The most distinctive feature of this binding site is a tryptophan, carried on a helix of the target, a phosphoglycerate mutase from Betaproteobacteria.

Target sequence: MQIFLIRHPRPLIAAGVCYGRLDVAGEDPRGAAERLRPLLPAGIPVVSSPLQRAQRLAEALHPAPQIDARLAEIDFGEWEGRPWTEIDRSLLDAWAADLLDFTPPGGESVASLQARAVECAAALRGDAVALITHGGVMRALLGHWLQLPVDEWSALKFEFASVTLIELTAGRATLRYANR

That residue is Trp95. Two more tryptophans, Trp84 and Trp153, belong to the same site, which also has charged residues of both signs: Arg89, Arg139 and Lys157 on one side of the ledger, Asp93, Asp151 and Glu159 on the other. A binder here has to reckon with aromatic surface and mixed charge together.

The binder is a minibinder of 70 residues.

Starting binder sequence: QSFREELEELREIVRRYRRGEIDLEEASAAERARLRRMVRRFAAMILFGRDEDDPFHDEFVDFVRHLESL

The starting binder has no dependable predicted placement on the target. Each design below alters the best one so far, called the incumbent, and replaces it only if it ranks higher. No binder here was made or tested: structures and binding outcomes alike are computed.

**Design 1: positions 3 and 52**

When tryptophan in place of Phe3 and aspartate in place of Glu52 are introduced into the incumbent, predicted binding to the target holds about steady. The incumbent stays. Phe3 sits in the binder's first helix, Glu52 in the loop after its second. Tryptophan is a larger aromatic, and aspartate is a shorter acid, so both changes are conservative. With no dependable pose before or after, the contacts cannot explain the result.

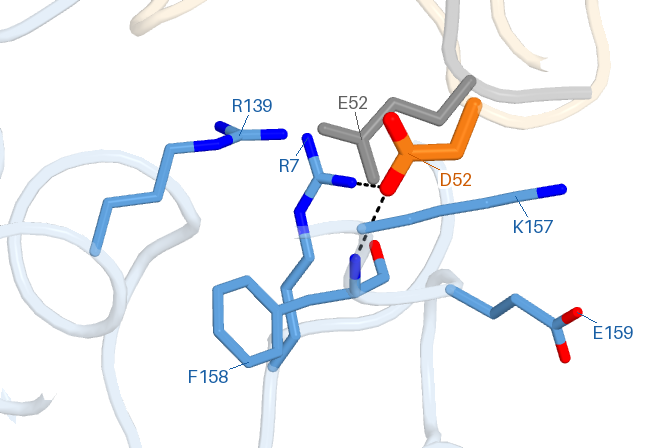
Close-up of aspartate in place of Glu52, with the old side chain gray, the new one orange and target residues, including Arg139, Lys157 and Glu159, blue. Here and below, any dashes link polar atoms that lie close in one sampled model; the text counts only contacts that most of the models share.

**Design 2: positions 41 and 46**

The changes are tyrosine in place of Arg41 and threonine in place of Ile46; the predicted binding call is roughly unchanged relative to the incumbent, which is kept. Both positions lie in the binder's second helix. One change trades positive charge for an aromatic ring, the other trades a greasy side chain for a smaller, more polar one. The pose is again unreliable, so neither change can be judged by its contacts.

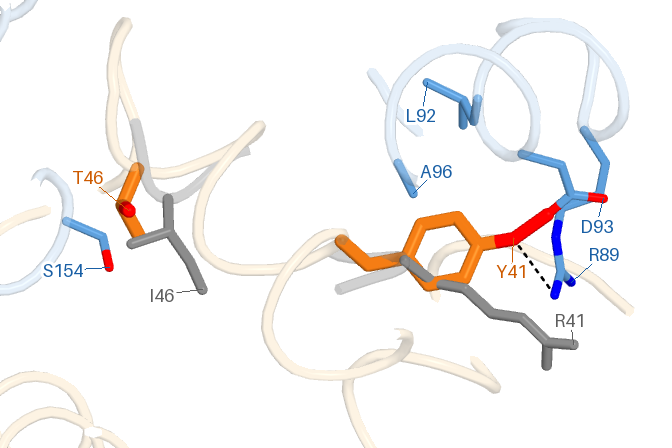
Close-up of tyrosine in place of Arg41 and threonine in place of Ile46, with target residues Arg89, Leu92, Asp93, Ala96 and Ser154.

**Design 3: position 52**

Tyrosine in place of Glu52, against the target: little or no predicted effect. The incumbent stays. This loop position loses its negative charge and gains an aromatic ring, a much bolder change than the earlier aspartate. Still, no trustworthy pose shows what either side chain meets, and the result says little about the site.

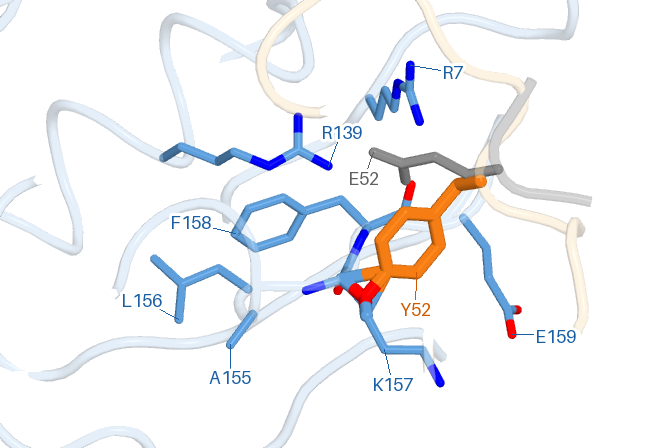
Close-up of tyrosine in place of Glu52, with target residues including Arg139, Lys157, Phe158 and Glu159.

**Design 4: positions 2, 43 and 49**

The variant with alanine in place of Ser2, lysine in place of Ala43 and valine in place of Gly49 is set against the incumbent, and its predicted binding is found to be superior. It becomes the new incumbent. Contacts now begin to appear, though faintly: Ala2, near the binder's start, grazes the target's Arg89, and Lys43, in the second helix, comes lightly against Asp151. Val49, at that helix's end, has no steady contact. Lysine and aspartate carry opposite charges, which may help, but the three changes arrive together and none can be credited alone.

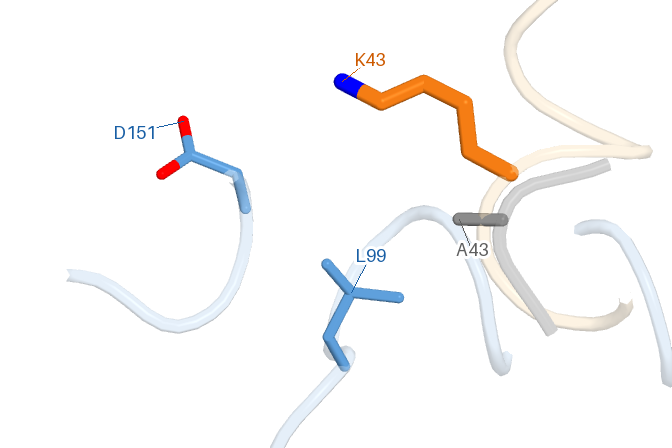
Close-up of lysine in place of Ala43, with target residues Leu99 and Asp151.

**Design 5: position 41**

When leucine in place of Arg41 is introduced into the incumbent, predicted binding to the target improves by a large margin. The change is carried forward. In the second helix, Arg41 had a salt bridge with the target's Asp93 but also sat close to Arg89, a like charge. Leu41 gives up the salt bridge and packs against Arg89, Leu92 and Trp95. Nearby, Lys43 gains a salt bridge with Asp151 and a side-chain hydrogen bond to its backbone, while Ala44 now packs on Leu99. A likely reason is that a nonpolar side chain suits Leu92 and Trp95 better than a charged one. The earlier tyrosine here came with a second change and no reliable pose, so it neither supports nor contradicts this.

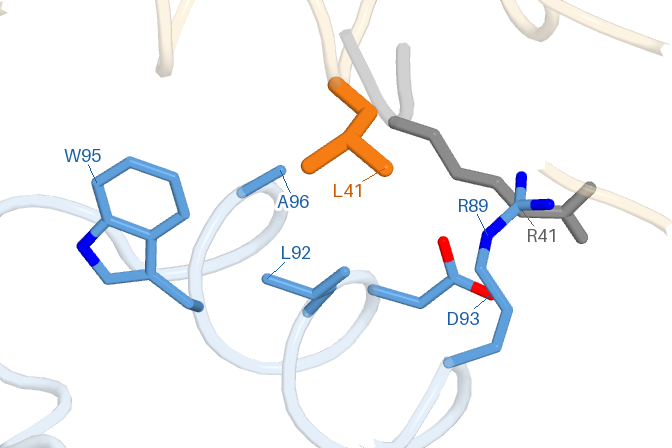
Close-up of leucine in place of Arg41, with target residues Arg89, Leu92, Asp93, Trp95 and Ala96.

**Design 6: positions 1 and 59**

The changes are arginine in place of Gln1 and asparagine in place of Glu59; the predicted binding call is improved relative to the incumbent. Both are carried forward. Neither original residue had a steady contact. Arg1, in the opening loop, now makes a hydrogen bond to the target's Arg89, but through its backbone, so the new side chain is not visibly responsible. Asn59, in the third helix, still touches nothing steadily. The contacts leave the gain largely unexplained, and the credit cannot be divided.

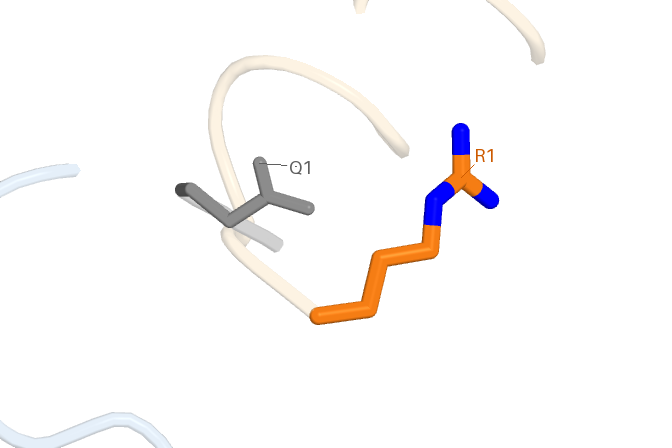
Close-up of arginine in place of Gln1, with the old binder laid onto the new pose and no target residue near enough to be drawn.

**Design 7: position 51**

Glutamine in place of Asp51, against the target: unfavorable, by prediction. The incumbent stays. In the loop after the second helix, Asp51 forms a salt bridge with the target's Arg10 and packs on Phe160. Gln51 keeps the packing but reaches Arg10 only through a backbone hydrogen bond, and the neighboring Asp53 loses its packing on Arg10. Phe48 and Asp58 pick up contacts with Val110 and Lys157. The probable cost is charge: glutamine is neutral and cannot replace the salt bridge.

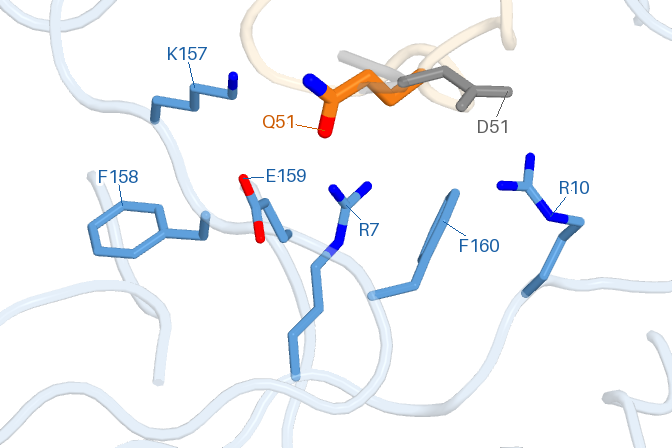
Close-up of glutamine in place of Asp51, with target residues including Arg7, Arg10, Lys157 and Phe160.

**Design 8: positions 47, 50 and 58**

The variant with isoleucine in place of Leu47, leucine in place of Arg50 and serine in place of Asp58 is set against the incumbent, and its predicted binding is found to be inferior. It is not kept. Ile47, in the second helix, preserves its predecessor's contacts with Arg139, Trp153 and Ser154. The loop residue Arg50 had bonded through its backbone to Arg7 and through its side chain to the backbone of Ser154, despite nearby like charges on Arg139 and Lys157; Leu50 has no steady contact. Ser58, in the third helix, loses a salt bridge with Lys157. Lost polar and charged contacts probably matter, but the shares of positions 50 and 58 cannot be separated.

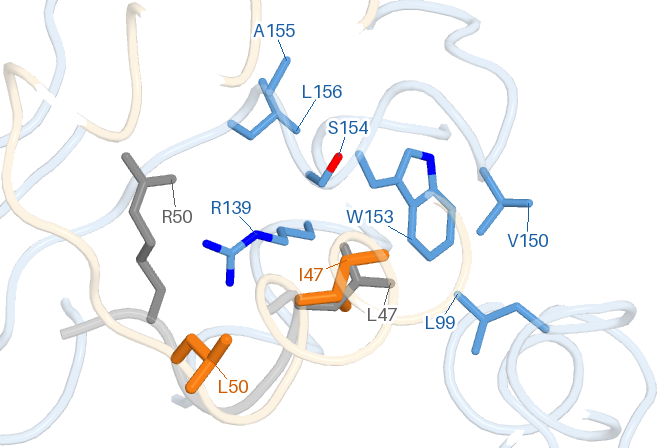
Close-up of isoleucine in place of Leu47 and leucine in place of Arg50, with target residues including Arg139, Trp153 and Ser154.

**Design 9: position 50**

When proline in place of Arg50 is introduced into the incumbent, predicted binding to the target declines sharply. The incumbent stays. Pro50 packs on the target's Tyr19 and Phe160 but loses both of arginine's hydrogen bonds, to Arg7 and to the backbone of Ser154. Elsewhere, Lys43 loses its hydrogen bond to Asp151 and its packing on Ser154. Proline's nonpolar side chain cannot supply the polar contact arginine made, a plausible part of the loss, and here the change stands alone.

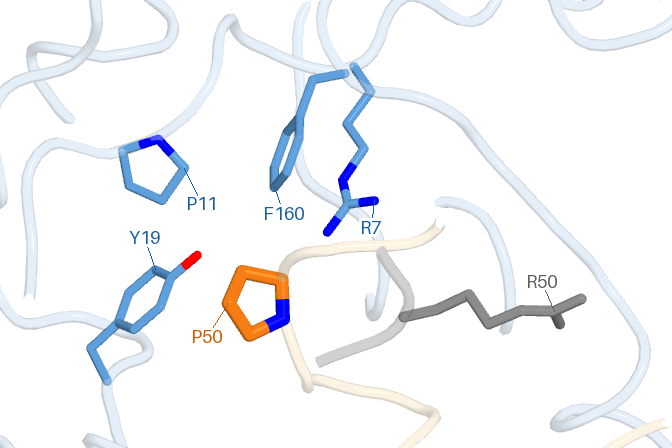
Close-up of proline in place of Arg50, with the old binder laid onto the new pose and target residues Arg7, Pro11, Tyr19 and Phe160.

**Design 10: position 3**

The change is glutamate in place of Phe3; the predicted binding call is strongly weakened relative to the incumbent, which remains. In the first helix, Phe3 packs on the target's Trp84, Thr85 and Arg89. Glu3 makes only glancing contact with these residues and Leu92. Met45 also loses its packing on Trp95, while Arg40, Leu41 and Phe48 gain small contacts that do not make up the difference. The likely reason is that a charged side chain replaces an aromatic one beside Trp84.

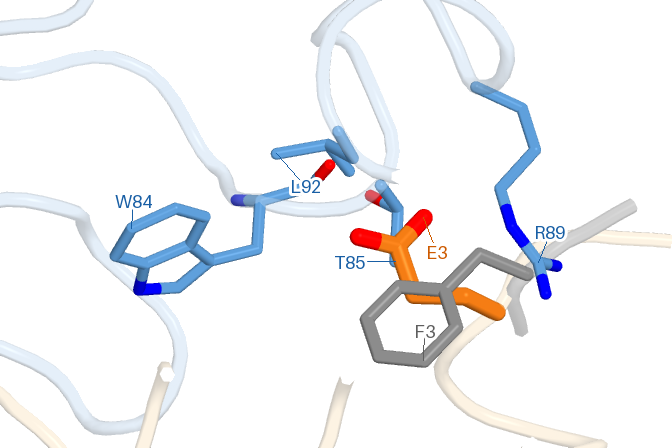
Close-up of glutamate in place of Phe3, with target residues Trp84, Thr85, Arg89 and Leu92.

**Design 11: positions 47, 52 and 68**

Proline in place of Leu47, tyrosine in place of Glu52 and asparagine in place of Glu68, against the target: strongly unfavorable, by prediction. None is kept. Pro47 retains the listed contacts with Arg139, Trp153 and Ser154. Tyr52 packs on Lys157 and Glu159 but loses glutamate's side-chain hydrogen bond to the backbone of Phe160. Asn68, in the third helix, no longer places a like charge near Asp151, yet gains nothing steady. Lys43 and Ala44 lose contacts as well. With three changes at once, the contacts do not show which one does the damage.

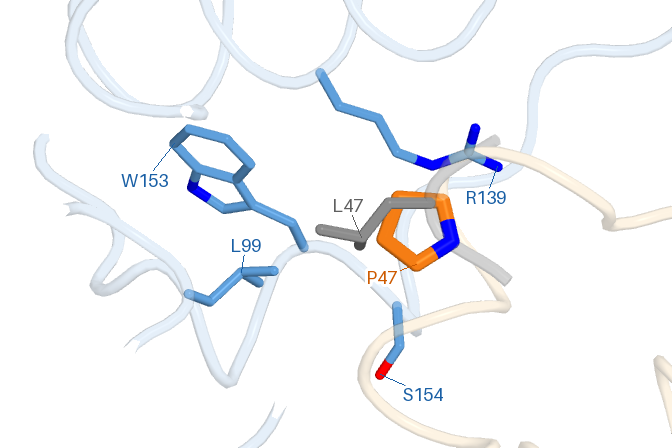
Close-up of proline in place of Leu47, with target residues Leu99, Arg139, Trp153 and Ser154.

**Design 12: position 43**

The variant with glutamate in place of Lys43 is set against the incumbent, and its predicted binding is found to be nearly indistinguishable. The incumbent stays. Reversing the charge removes the salt bridge and the other contacts with Asp151. Glu43 still packs on Ser154 and now hydrogen-bonds to it, and Leu47 gains packing on Leu99. These contacts may offset the loss, which suggests that the salt bridge is not indispensable.

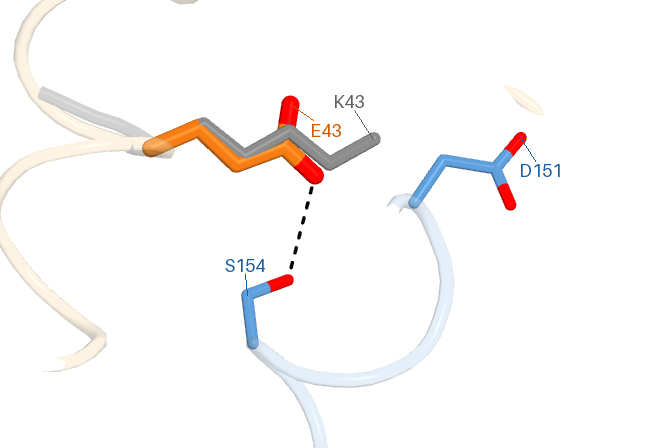
Close-up of glutamate in place of Lys43, with target residues Asp151 and Ser154.

**Design 13: position 44**

When tyrosine in place of Ala44 is introduced into the incumbent, predicted binding to the target declines. The incumbent stays. In the second helix, Ala44 packs on Trp95, Ala96 and Leu99. Tyr44 keeps all three and adds a hydrogen bond to Asp151, yet Lys43 loses its packing on Ser154. Added contacts do not guarantee a better design; perhaps the bulky ring crowds a place that suits a small side chain.

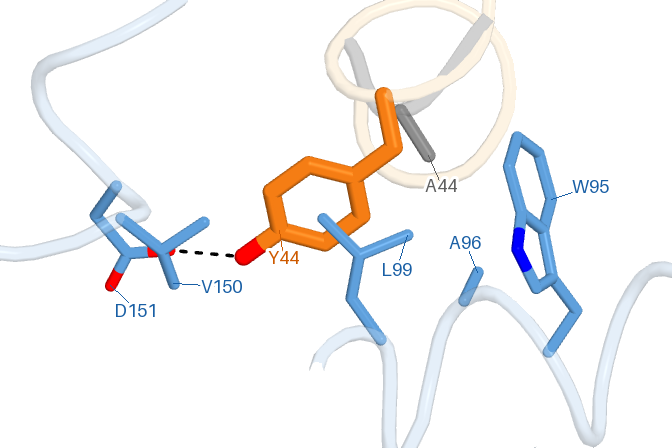
Close-up of tyrosine in place of Ala44, with target residues including Trp95, Ala96, Leu99 and Asp151.

**Design 14: position 4**

The change is lysine in place of Arg4; the predicted binding call is about unchanged relative to the incumbent, which is kept. This first-helix residue packs on the target's Thr85 before and after. Both side chains are long and positively charged, which probably explains why the exchange matters so little.

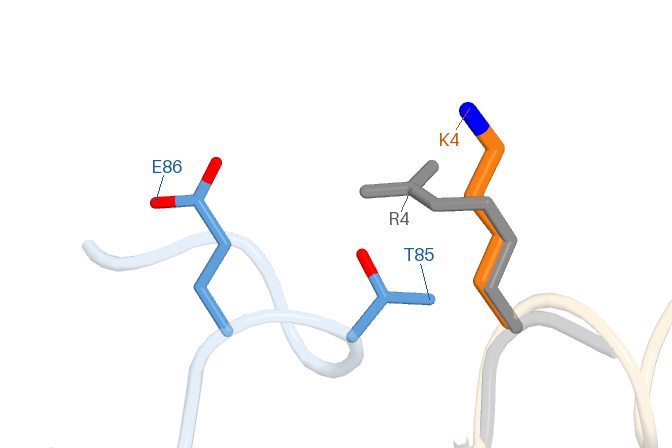
Close-up of lysine in place of Arg4, with target residues Thr85 and Glu86.

**Design 15: position 43**

Arginine in place of Lys43, against the target: unfavorable, by prediction. The incumbent stays. Arg43 keeps the side-chain hydrogen bond to the backbone of Asp151 and packs on that residue, but loses the salt bridge and the packing on Ser154. Positive charge alone is evidently not enough. Glutamate, which held steady here, kept its contact with Ser154, so that contact may matter more, though the evidence is thin.

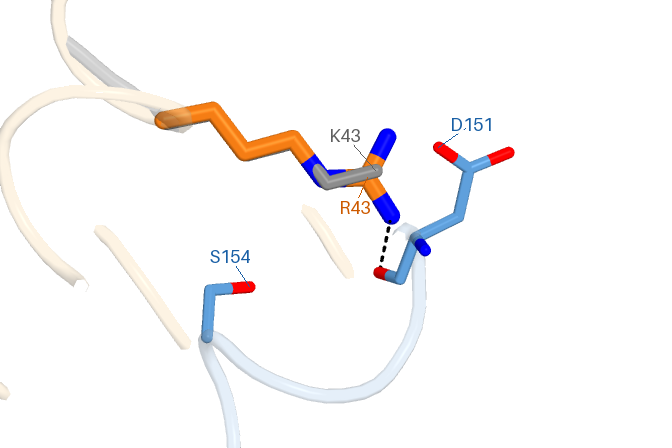
Close-up of arginine in place of Lys43, with target residues Asp151 and Ser154.

**The design that stands**

The best design overall is the one from Design 6, predicted to bind far better than the starting binder and now with a confident modelled interface. It carries Arg1, Ala2, Leu41, Lys43, Val49 and Asn59.

Final binder sequence: RAFREELEELREIVRRYRRGEIDLEEASAAERARLRRMVRLFKAMILFVRDEDDPFHDNFVDFVRHLESL

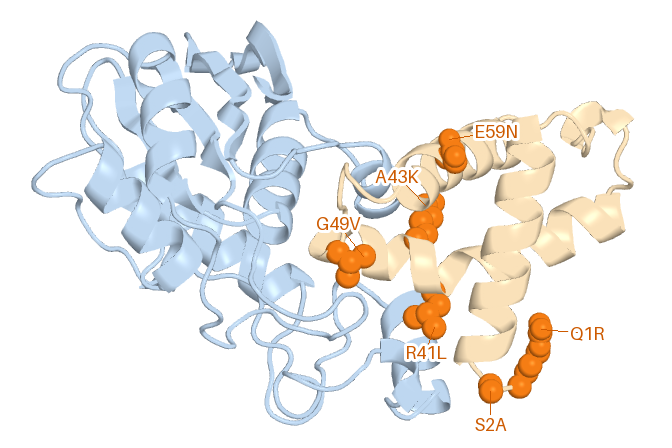
The whole final complex, with the target pale blue, the binder pale orange and the side chains that differ from the start shown as orange spheres.

**What this target wants from a binder**

The predictions favor a nonpolar second-helix face against the target's Trp95. Position 41 wants a side chain like leucine, the clearest single gain, and position 44 wants to stay small. From the first helix, position 3 should be aromatic beside Trp84 rather than acidic; tryptophan there remains unjudged in a reliable pose. Position 4 accepts either arginine or lysine.

In the loop, the predictions favor arginine at position 50, where proline alone is very costly, and an acid at position 51 to pair with Arg10. Position 43 is subtler: lysine and glutamate rank about equally, while arginine ranks lower, so charge is no simple guide.

Some questions stay open. Changes at positions 47, 58 and 68 were tried only in company, and tyrosine at position 52 was tried alone only without a dependable pose. The gains involving positions 1, 2, 49 and 59 cannot be assigned to single residues. What to avoid is clearer: glutamate at position 3, proline at 50, glutamine at 51, and bulk at 44.